The target is a stress responsive protein from Bacteroidota: MVKHIVMFKLKAEAKNDAPARAKKELESMVGVAPSLRSMEVGIDFAHDNPSADLVLTSTFDDREGLAAYAVHPVHLAFLEWFKPLITIRSVVDYEY

The starting design is an 84-residue minibinder: LRNMSDDEAAEEIAAFERRHPGYARPIMRQAAEYIGVASPASVPGMSIDEFRDELRRALRSGKRSRIIHYMERAMDVVENGDVV

Structure prediction before any mutation:
């Protein structure tokens, strides 16, 4: 299986409201993007110097499933709203 | 892609697949879904001529503008590594 994990820091004006919307929209993609097996979004509560603002953890059957998700219209629509809000993005993709 | 001939667009998709292996097929599958037909692009090992024919079929549908818009956005996301 494949796991796709992304941590985000957001623009200051987005930190209070955007994480909750992103969580709702990302987690709602399960059953819409056929290759997306699971999606969990965590919102940071610590607000320390090393803290990001939110993290997603998603799973796929294989690398082909991740590729299909990447180009799926529901992901592209979400990204159109979310990308301008991101200041730092860190990604790990691994097989397990 | 908007101002390209069908053959030029097919060559651009083939070049994109060489730069980003595994991404052209799901793009073509989604384009086929816009016209409600099964896509030969979902078949492993599809030749460049088969890509060209499938793209031509999708672009000659009544949904050409929507398909091109989708494909340009999808390719841009992949080129920039913007998967979230």
């Amino acid at each position: 299986m494949v796991k796709h994990i992304v941590m985000f820091k957001l623009k200051a004006e987005a930190k209070n409201d955007a994480p909750a919307r992103a969580k709702k929209e990302l987690e709602s993609m399960v059953g819409v993007a056929p290759s997306l097996r699971s999606m969990e979004v965590g919102i940071d509560f610590a607000h320390d110097n090393p803290s990001a603002d939110l993290v997603l953890t998603s799973t796929f059957d294989d690398r082909e499933g991740l590729a299909a998700y990447a180009v799926h219209p529901v992901h592209l629509a979400f990204l159109e709203w979310f990308k301008p809000l991101i200041t730092i993005r860190s990604v790990v993709d691994y097989e397990y | 892609l908007r101002n390209m001939s069908d053959d030029e667009a097919a060559e651009e998709i083939a070049a994109f697949e060489r730069r980003h292996p595994g991404y052209a097929r799901p793009i073509m599958r989604q384009a086929a879904e816009y016209i409600g037909v099964a896509s030969p692009a979902s078949v492993p090992g599809m030749s460049i001529d088969e890509f060209r024919d499938e793209l031509r079929r999708a672009l000659r549908s009544g949904k050409r503008s929507r398909i091109i818009h989708y494909m340009e956005r999808a390719m841009d996301v992949v080129e920039n590594g913007d998967v979230v």

The site is largely a helical stretch of the target, with nonpolar A67, A68, V71, P73, L76 and L79 flanked by charged E64, E80 and K83. The binder's second and fourth helices lie against it, while its C-terminal tail reaches target strand residues H4, F8 and R89. All structures and effects on binding are computational predictions, not measurements. Mutations always refer to the binder.

## Mutant 1: positions 69, 74 and 84

H69→R, A74→V and V84→A are together predicted to be beneficial, and this mutant becomes the running best. At the tail's tip, alanine gives up valine's packing against target F8 and L79, keeps F78, and adds a backbone hydrogen bond to target H4 beside those to Y69 and H75. A smaller side chain may let the backbone settle better. Binder V74 meets target V71 as alanine did, and position 69 has no stable contact before or after. Credit cannot be divided among the three.

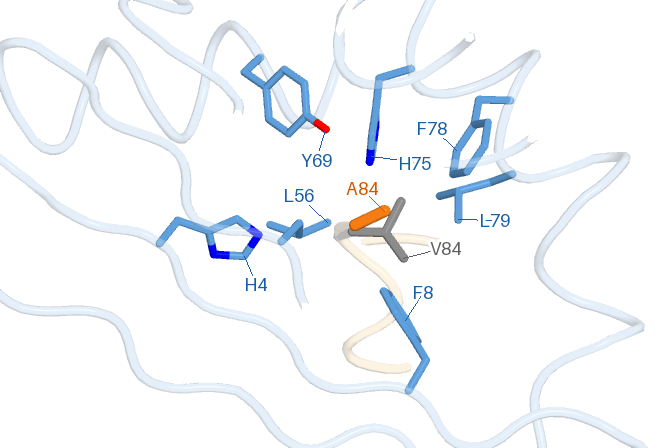
V84→A among target H4, F8, Y69, H75, F78 and L79, with the old side chain gray, the new one orange and target residues blue. Throughout, dashed lines are the polar contacts of just the one model drawn; the description keeps to bonds found in a majority of the models.

## Mutant 2: positions 25 and 84

With R25→H and A84→V, the design ranks far worse than the running best. Histidine, shorter and mostly uncharged, reduces the salt bridge with target E64 to a hydrogen bond. Valine recovers target F8 and L79 but loses the backbone bond to H4. Either polar loss could contribute.

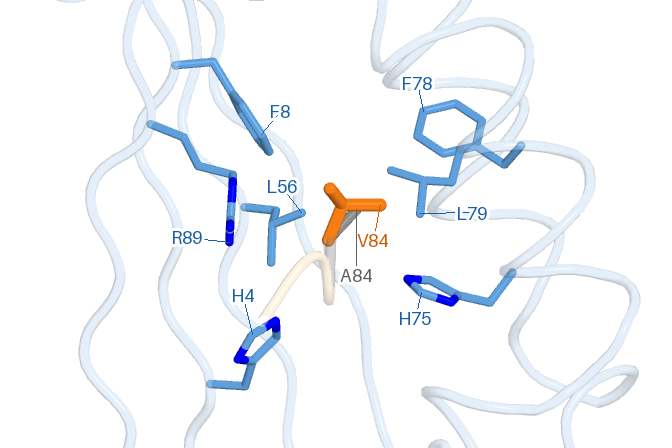
A84→V near target H4, F8, F78 and L79.

## Mutant 3: positions 25, 73 and 83

R25→E, R73→L and V83→T are predicted to be strongly deleterious. Glutamate puts a negative charge beside target E64, probably turning attraction into repulsion. Leucine rests against target L76 and E80 but cannot form arginine's hydrogen bond and salt bridge with them. Threonine, shaped like valine, keeps the same packing partners and adds a backbone bond to target H4, so the charge changes are the likelier causes.

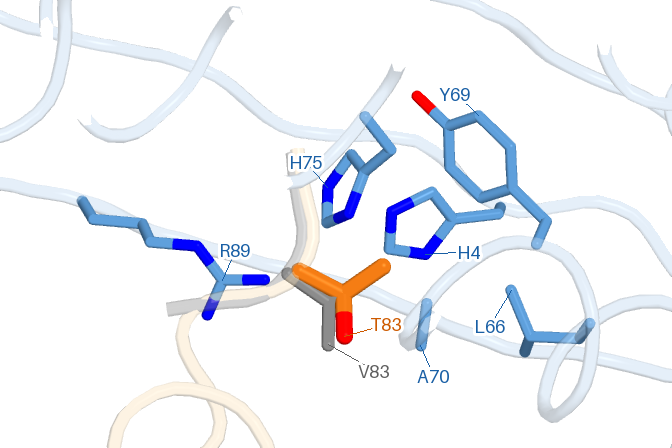
V83→T beside target H4, Y69, A70, H75 and R89.

## Mutant 4: positions 31, 66 and 68

The combination of A31→L, R66→A and I68→V ranks better and is carried forward. None of these positions holds a stable contact with the target before or after, so the contacts do not explain the gain. An effect on the binder's own helix packing is possible.

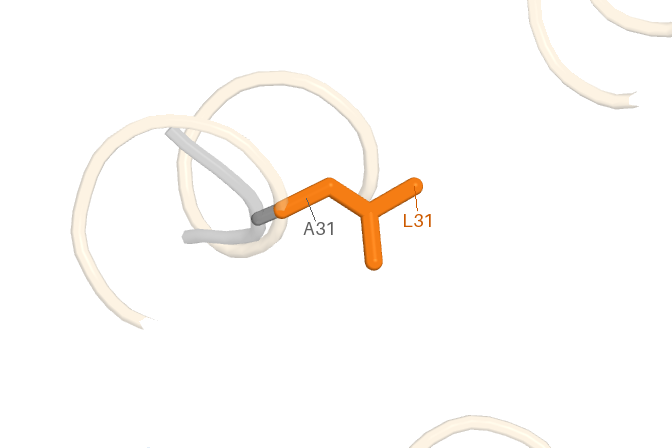
A31→L, with no target residue near enough to draw.

## Mutant 5: positions 25 and 84

Pairing R25→K with A84→V ranks worse. Lysine preserves the salt bridge to target E64, although binder P26 stops touching that residue. Valine again trades the backbone bond to target H4 for more nonpolar contact. Keeping the positive charge is not enough here, but the cost could lie with either mutation.

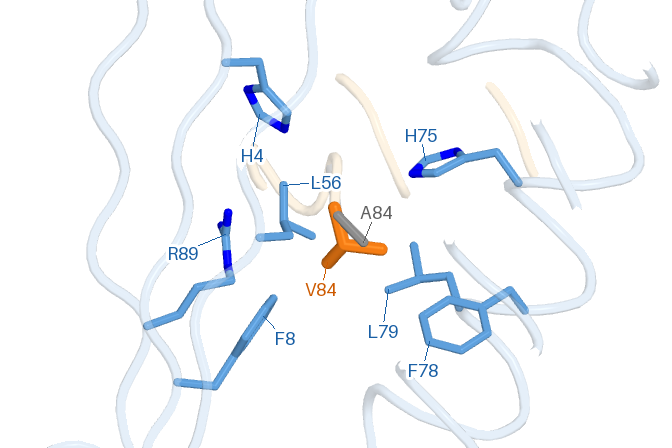
A84→V with target H4, F8, H75 and L79 around it.

## Mutant 6: positions 34, 70 and 83

Y34→L, Y70→I and V83→S rank far worse than the running best. Position 34 lets go of target P73, and position 70 loses both its packing with target L76 and its hydrogen bond to the V71 backbone. Serine keeps the backbone bond to target R89 but none of valine's packing with H4, Y69, A70 and H75. Stripping three patches at once plausibly accounts for the large drop.

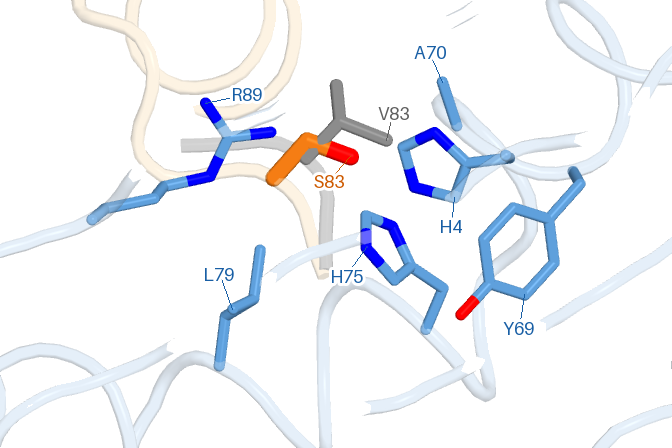
V83→S near target H4, Y69, A70, H75 and R89.

## Mutant 7: positions 30 and 80

Q30→E with N80→Q is predicted to be neutral, and neither is kept. Glutamate lies against target H72 and P73 just as the similarly sized glutamine does, while either amide at position 80 only grazes target K83. The unchanged contacts fit the outcome.

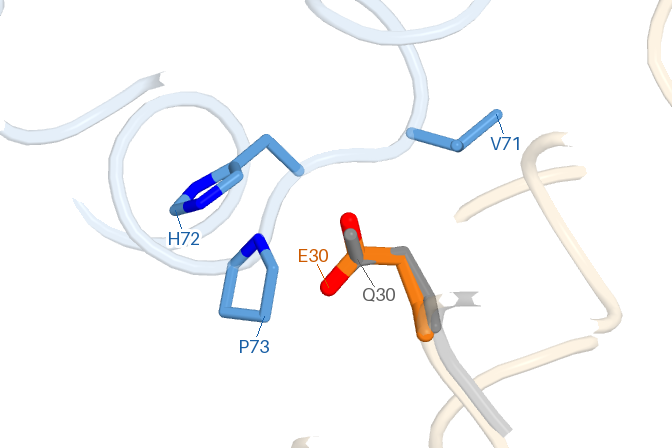
Q30→E next to target V71, H72 and P73.

## Mutant 8: positions 31, 68 and 84

Three reversions, L31→A, V68→I and A84→V, are predicted to be strongly deleterious. The only contact changes are at the tip, where valine gains target F8 and L79 and loses the bond to H4. Positions 31 and 68 remain off the interface. Taken with mutant 4, the result suggests that they may matter indirectly, though neither is isolated.

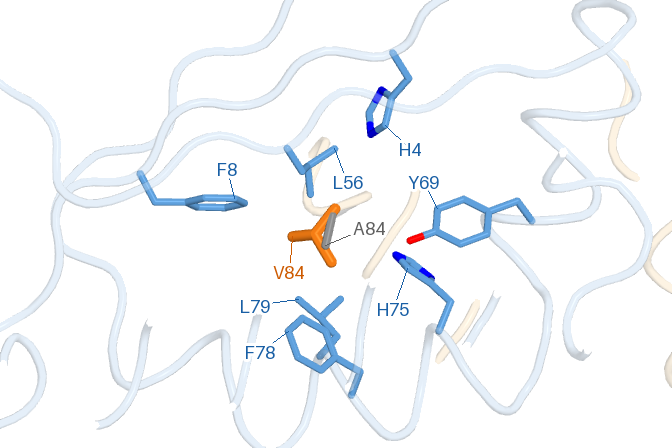
A84→V among target H4, F8, Y69, H75, F78 and L79.

## Mutant 9: positions 73 and 84

The design ranks worse with R73→F and A84→S. Phenylalanine retains packing with target L76 and E80, but has no group to bond to the backbone of the first or pair with the charge of the second. Serine still touches target F78, while the backbone bond to target H4 shifts to binder V83. Binder V77 also loses target L76, so a weaker hold on that helix is a reasonable explanation.

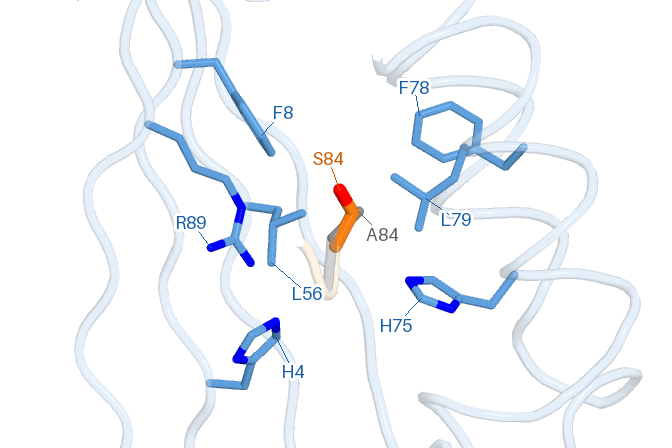
A84→S near target H4, H75 and F78.

## Mutant 10: positions 26 and 84

P26→S and A84→P are predicted to be deleterious together. Serine keeps only target A68 from a patch that also included E64 and A67. At the tip, proline adds packing with target H75 and L79, but of three backbone bonds only the one to target Y69 remains, consistent with proline lacking an amide hydrogen. Binder V83 picks up the bond to target H4.

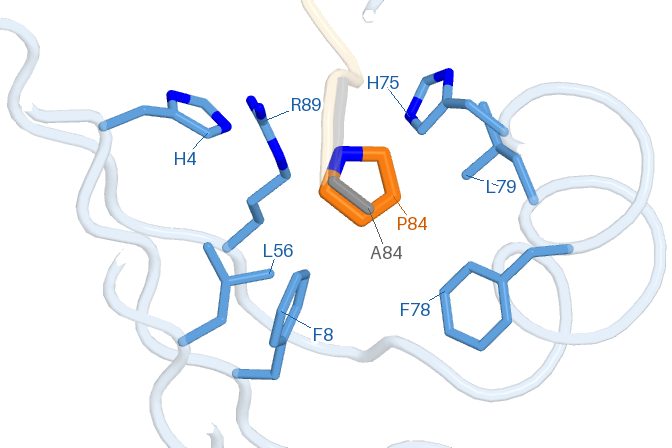
A84→P beside target H4, H75, F78 and L79.

## Mutant 11: positions 34, 66 and 84

Y34→H, A66→E and A84→V rank about level with the running best, which stays in place. Histidine maintains the contact with target P73, position 66 stays off the interface, and valine makes its usual exchange of the target H4 bond for F8 and L79. Valine at the tip therefore either costs little by itself or is offset here by the other mutations.

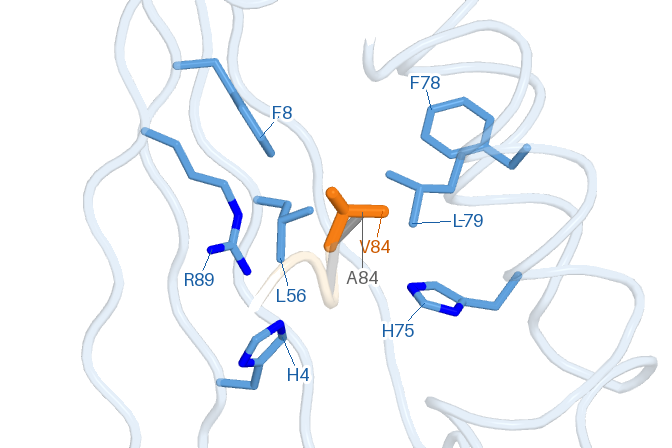
A84→V surrounded by target H4, F8, F78, L79 and R89.

## Mutant 12: positions 30, 70 and 84

Combining Q30→N, Y70→Q and A84→L ranks worse. Leucine reaches widely, to target F8, F78, L79, F82, I86 and R89. Asparagine swaps packing with target H72 and P73 for a hydrogen bond to the V71 backbone. Glutamine at position 70, however, only skims the surface that tyrosine held, and binder R73 loses its salt bridge to target E80. More contact at the tip does not guarantee a better design.

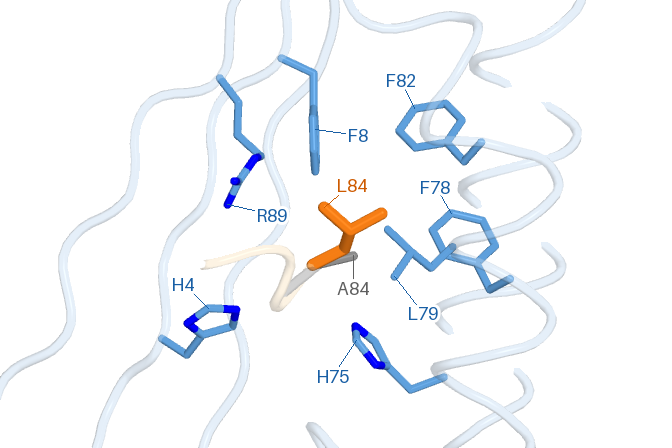
A84→L among target F8, F78, L79, F82 and R89.

## Mutant 13: positions 70, 76 and 83

The predicted effect of Y70→F, D76→S and V83→A is deleterious. Phenylalanine stays against target L76 but, lacking the hydroxyl, loses the bond to the V71 backbone. Serine gives up a salt bridge with target K83. Alanine keeps the backbone bond to target R89 but seems too small to fill valine's place among H4, Y69, A70 and H75. Any of these losses could matter.

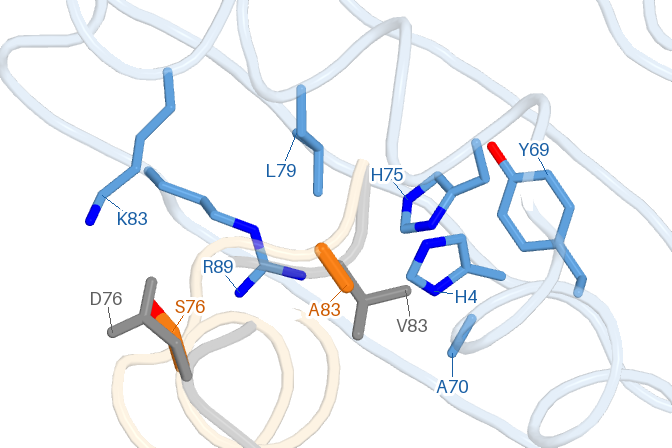
V83→A and D76→S with target H4, Y69, A70, H75, K83 and R89.

## Mutant 14: positions 23, 27 and 70

Y23→I, I27→L and Y70→H rank worse. Position 23 keeps target A67 but loses V71, which position 27 only brushes either way. Histidine lies against target P73 in place of tyrosine's contacts with V71 and L76. New hydrogen bonds from binder Q30 and Y34 apparently do not compensate, and the salt bridge from binder R25 to target E64 also disappears.

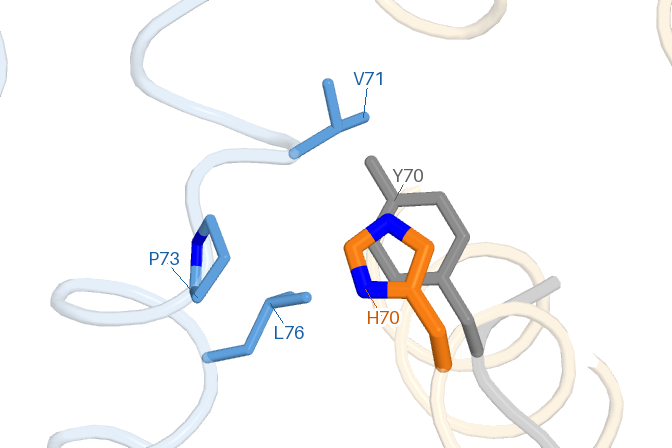
Y70→H next to target V71, P73 and L76.

## Mutant 15: positions 26, 27 and 82

Together, P26→M, I27→Y and D82→N are predicted to be deleterious. Methionine keeps target A68 but exchanges E64 and A67 for V71, and tyrosine reaches target V71 and L76. Asparagine still touches target K83 without the salt bridge, while binder V77 shifts from target L79 to A70. The lost charge pair or the rearranged packing may outweigh the added contact.

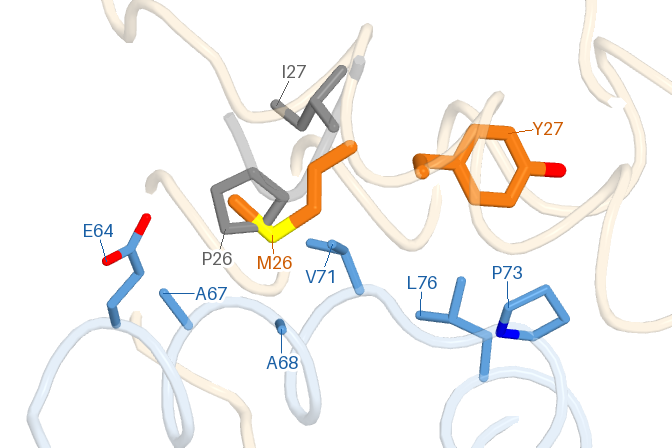
P26→M and I27→Y facing target E64, A67, A68, V71 and L76.

## Mutant 16: positions 34 and 41

Y34→Q with A41→E ranks better and becomes the running best. Glutamine drops the contact with target P73, and loop position 41 has no stable partner in either form, so direct contacts offer no explanation. Elsewhere, binder I27 gains target V71, binder A84 gains target L79, and the backbone bond to target H4 moves from binder A84 to V83. The binder may be seated a little differently.

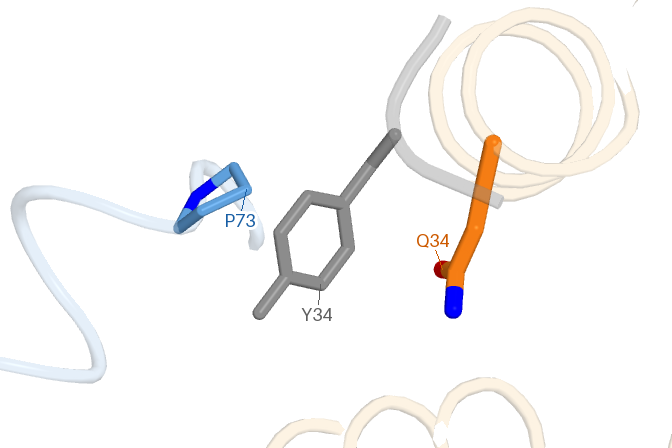
Y34→Q beside target P73.

## Mutant 17: positions 26 and 69

P26→K and R69→M are predicted to be strongly deleterious. Lysine keeps proline's packing partners and adds a salt bridge to target E64. In the running best, binder R69 pairs with target E80, and methionine removes that bridge. Binder I27 also loses target V71. These losses, or the removal of proline's backbone constraint, could explain the drop.

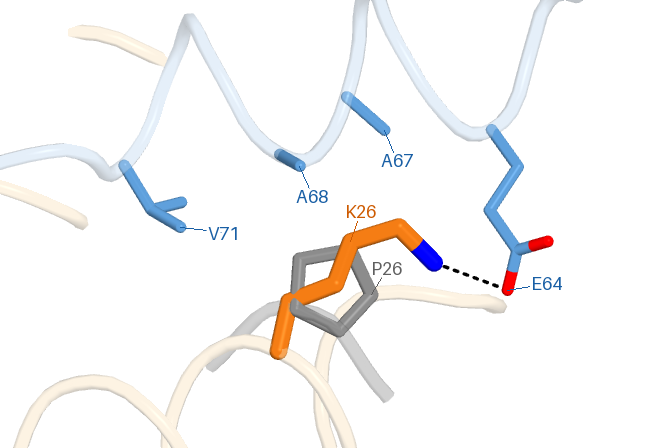
P26→K near target E64, A67, A68 and V71.

## Mutant 18: positions 25, 27 and 74

With R25→P, I27→V and V74→I, the design ranks far worse. Positions 27 and 74 both keep target V71, and the new isoleucine also reaches target L76. Proline is the likeliest cause, since it abolishes the salt bridge to target E64 and may distort the helix next to binder P26.

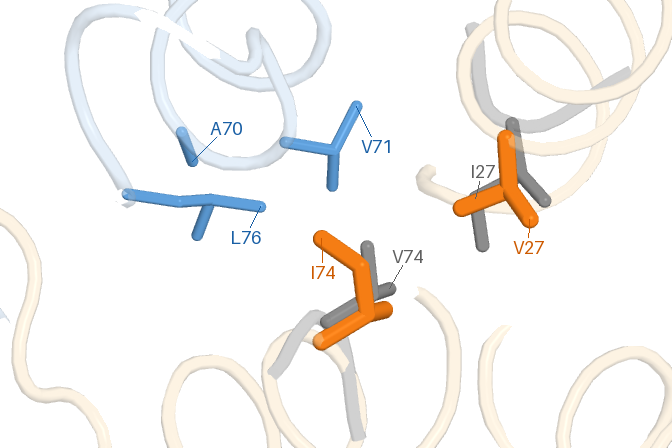
V74→I and I27→V with target A70, V71 and L76.

## The resulting design

Mutant 16 is the best overall and ranks far better than the start: LRNMSDDEAAEEIAAFERRHPGYARPIMRQLAEQIGVASPESVPGMSIDEFRDELRRALRSGKRSAIVRYMERVMDVVENGDVA

It carries A31→L, Y34→Q, A41→E, R66→A, I68→V, H69→R, A74→V and V84→A, and its interface is predicted with confidence.

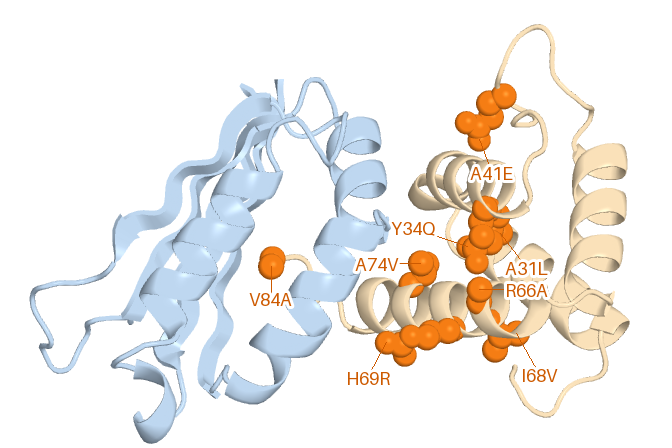
The final complex, with the target pale blue, the binder pale orange and side chains that differ from the start as orange spheres.

## What this target wants

The predictions favor a nonpolar center bordered by complementary charges, though every mutant combines mutations and single-position preferences are inferences. Binder Y23, P26, I27, V74 and V77 cover target A67, A68, V71, L76 and L79. Tyrosine suits position 70, offering a ring for target L76 and a hydroxyl for the V71 backbone. At the edges, the favored pairs are binder R25 with target E64, binder R69 with target E80, and binder D76 and D82 with target K83, while binder R73 bonds to the target L76 backbone.

In the tail, the predictions favor a backbone able to bond to target H4, Y69, H75 and R89, with valine at binder position 83 and alanine at 84. Larger tips add contact but appear in no improved mutant, although valine is tolerated in one combination. Binder L31, Q34, E41 and V68 are worth retaining despite having no stable target contact.

The changes to avoid are replacing binder R25, P26, Y70 or R73, shrinking V83, and neutralizing the salt bridges at the edges: every mutant that does any of these ranks worse.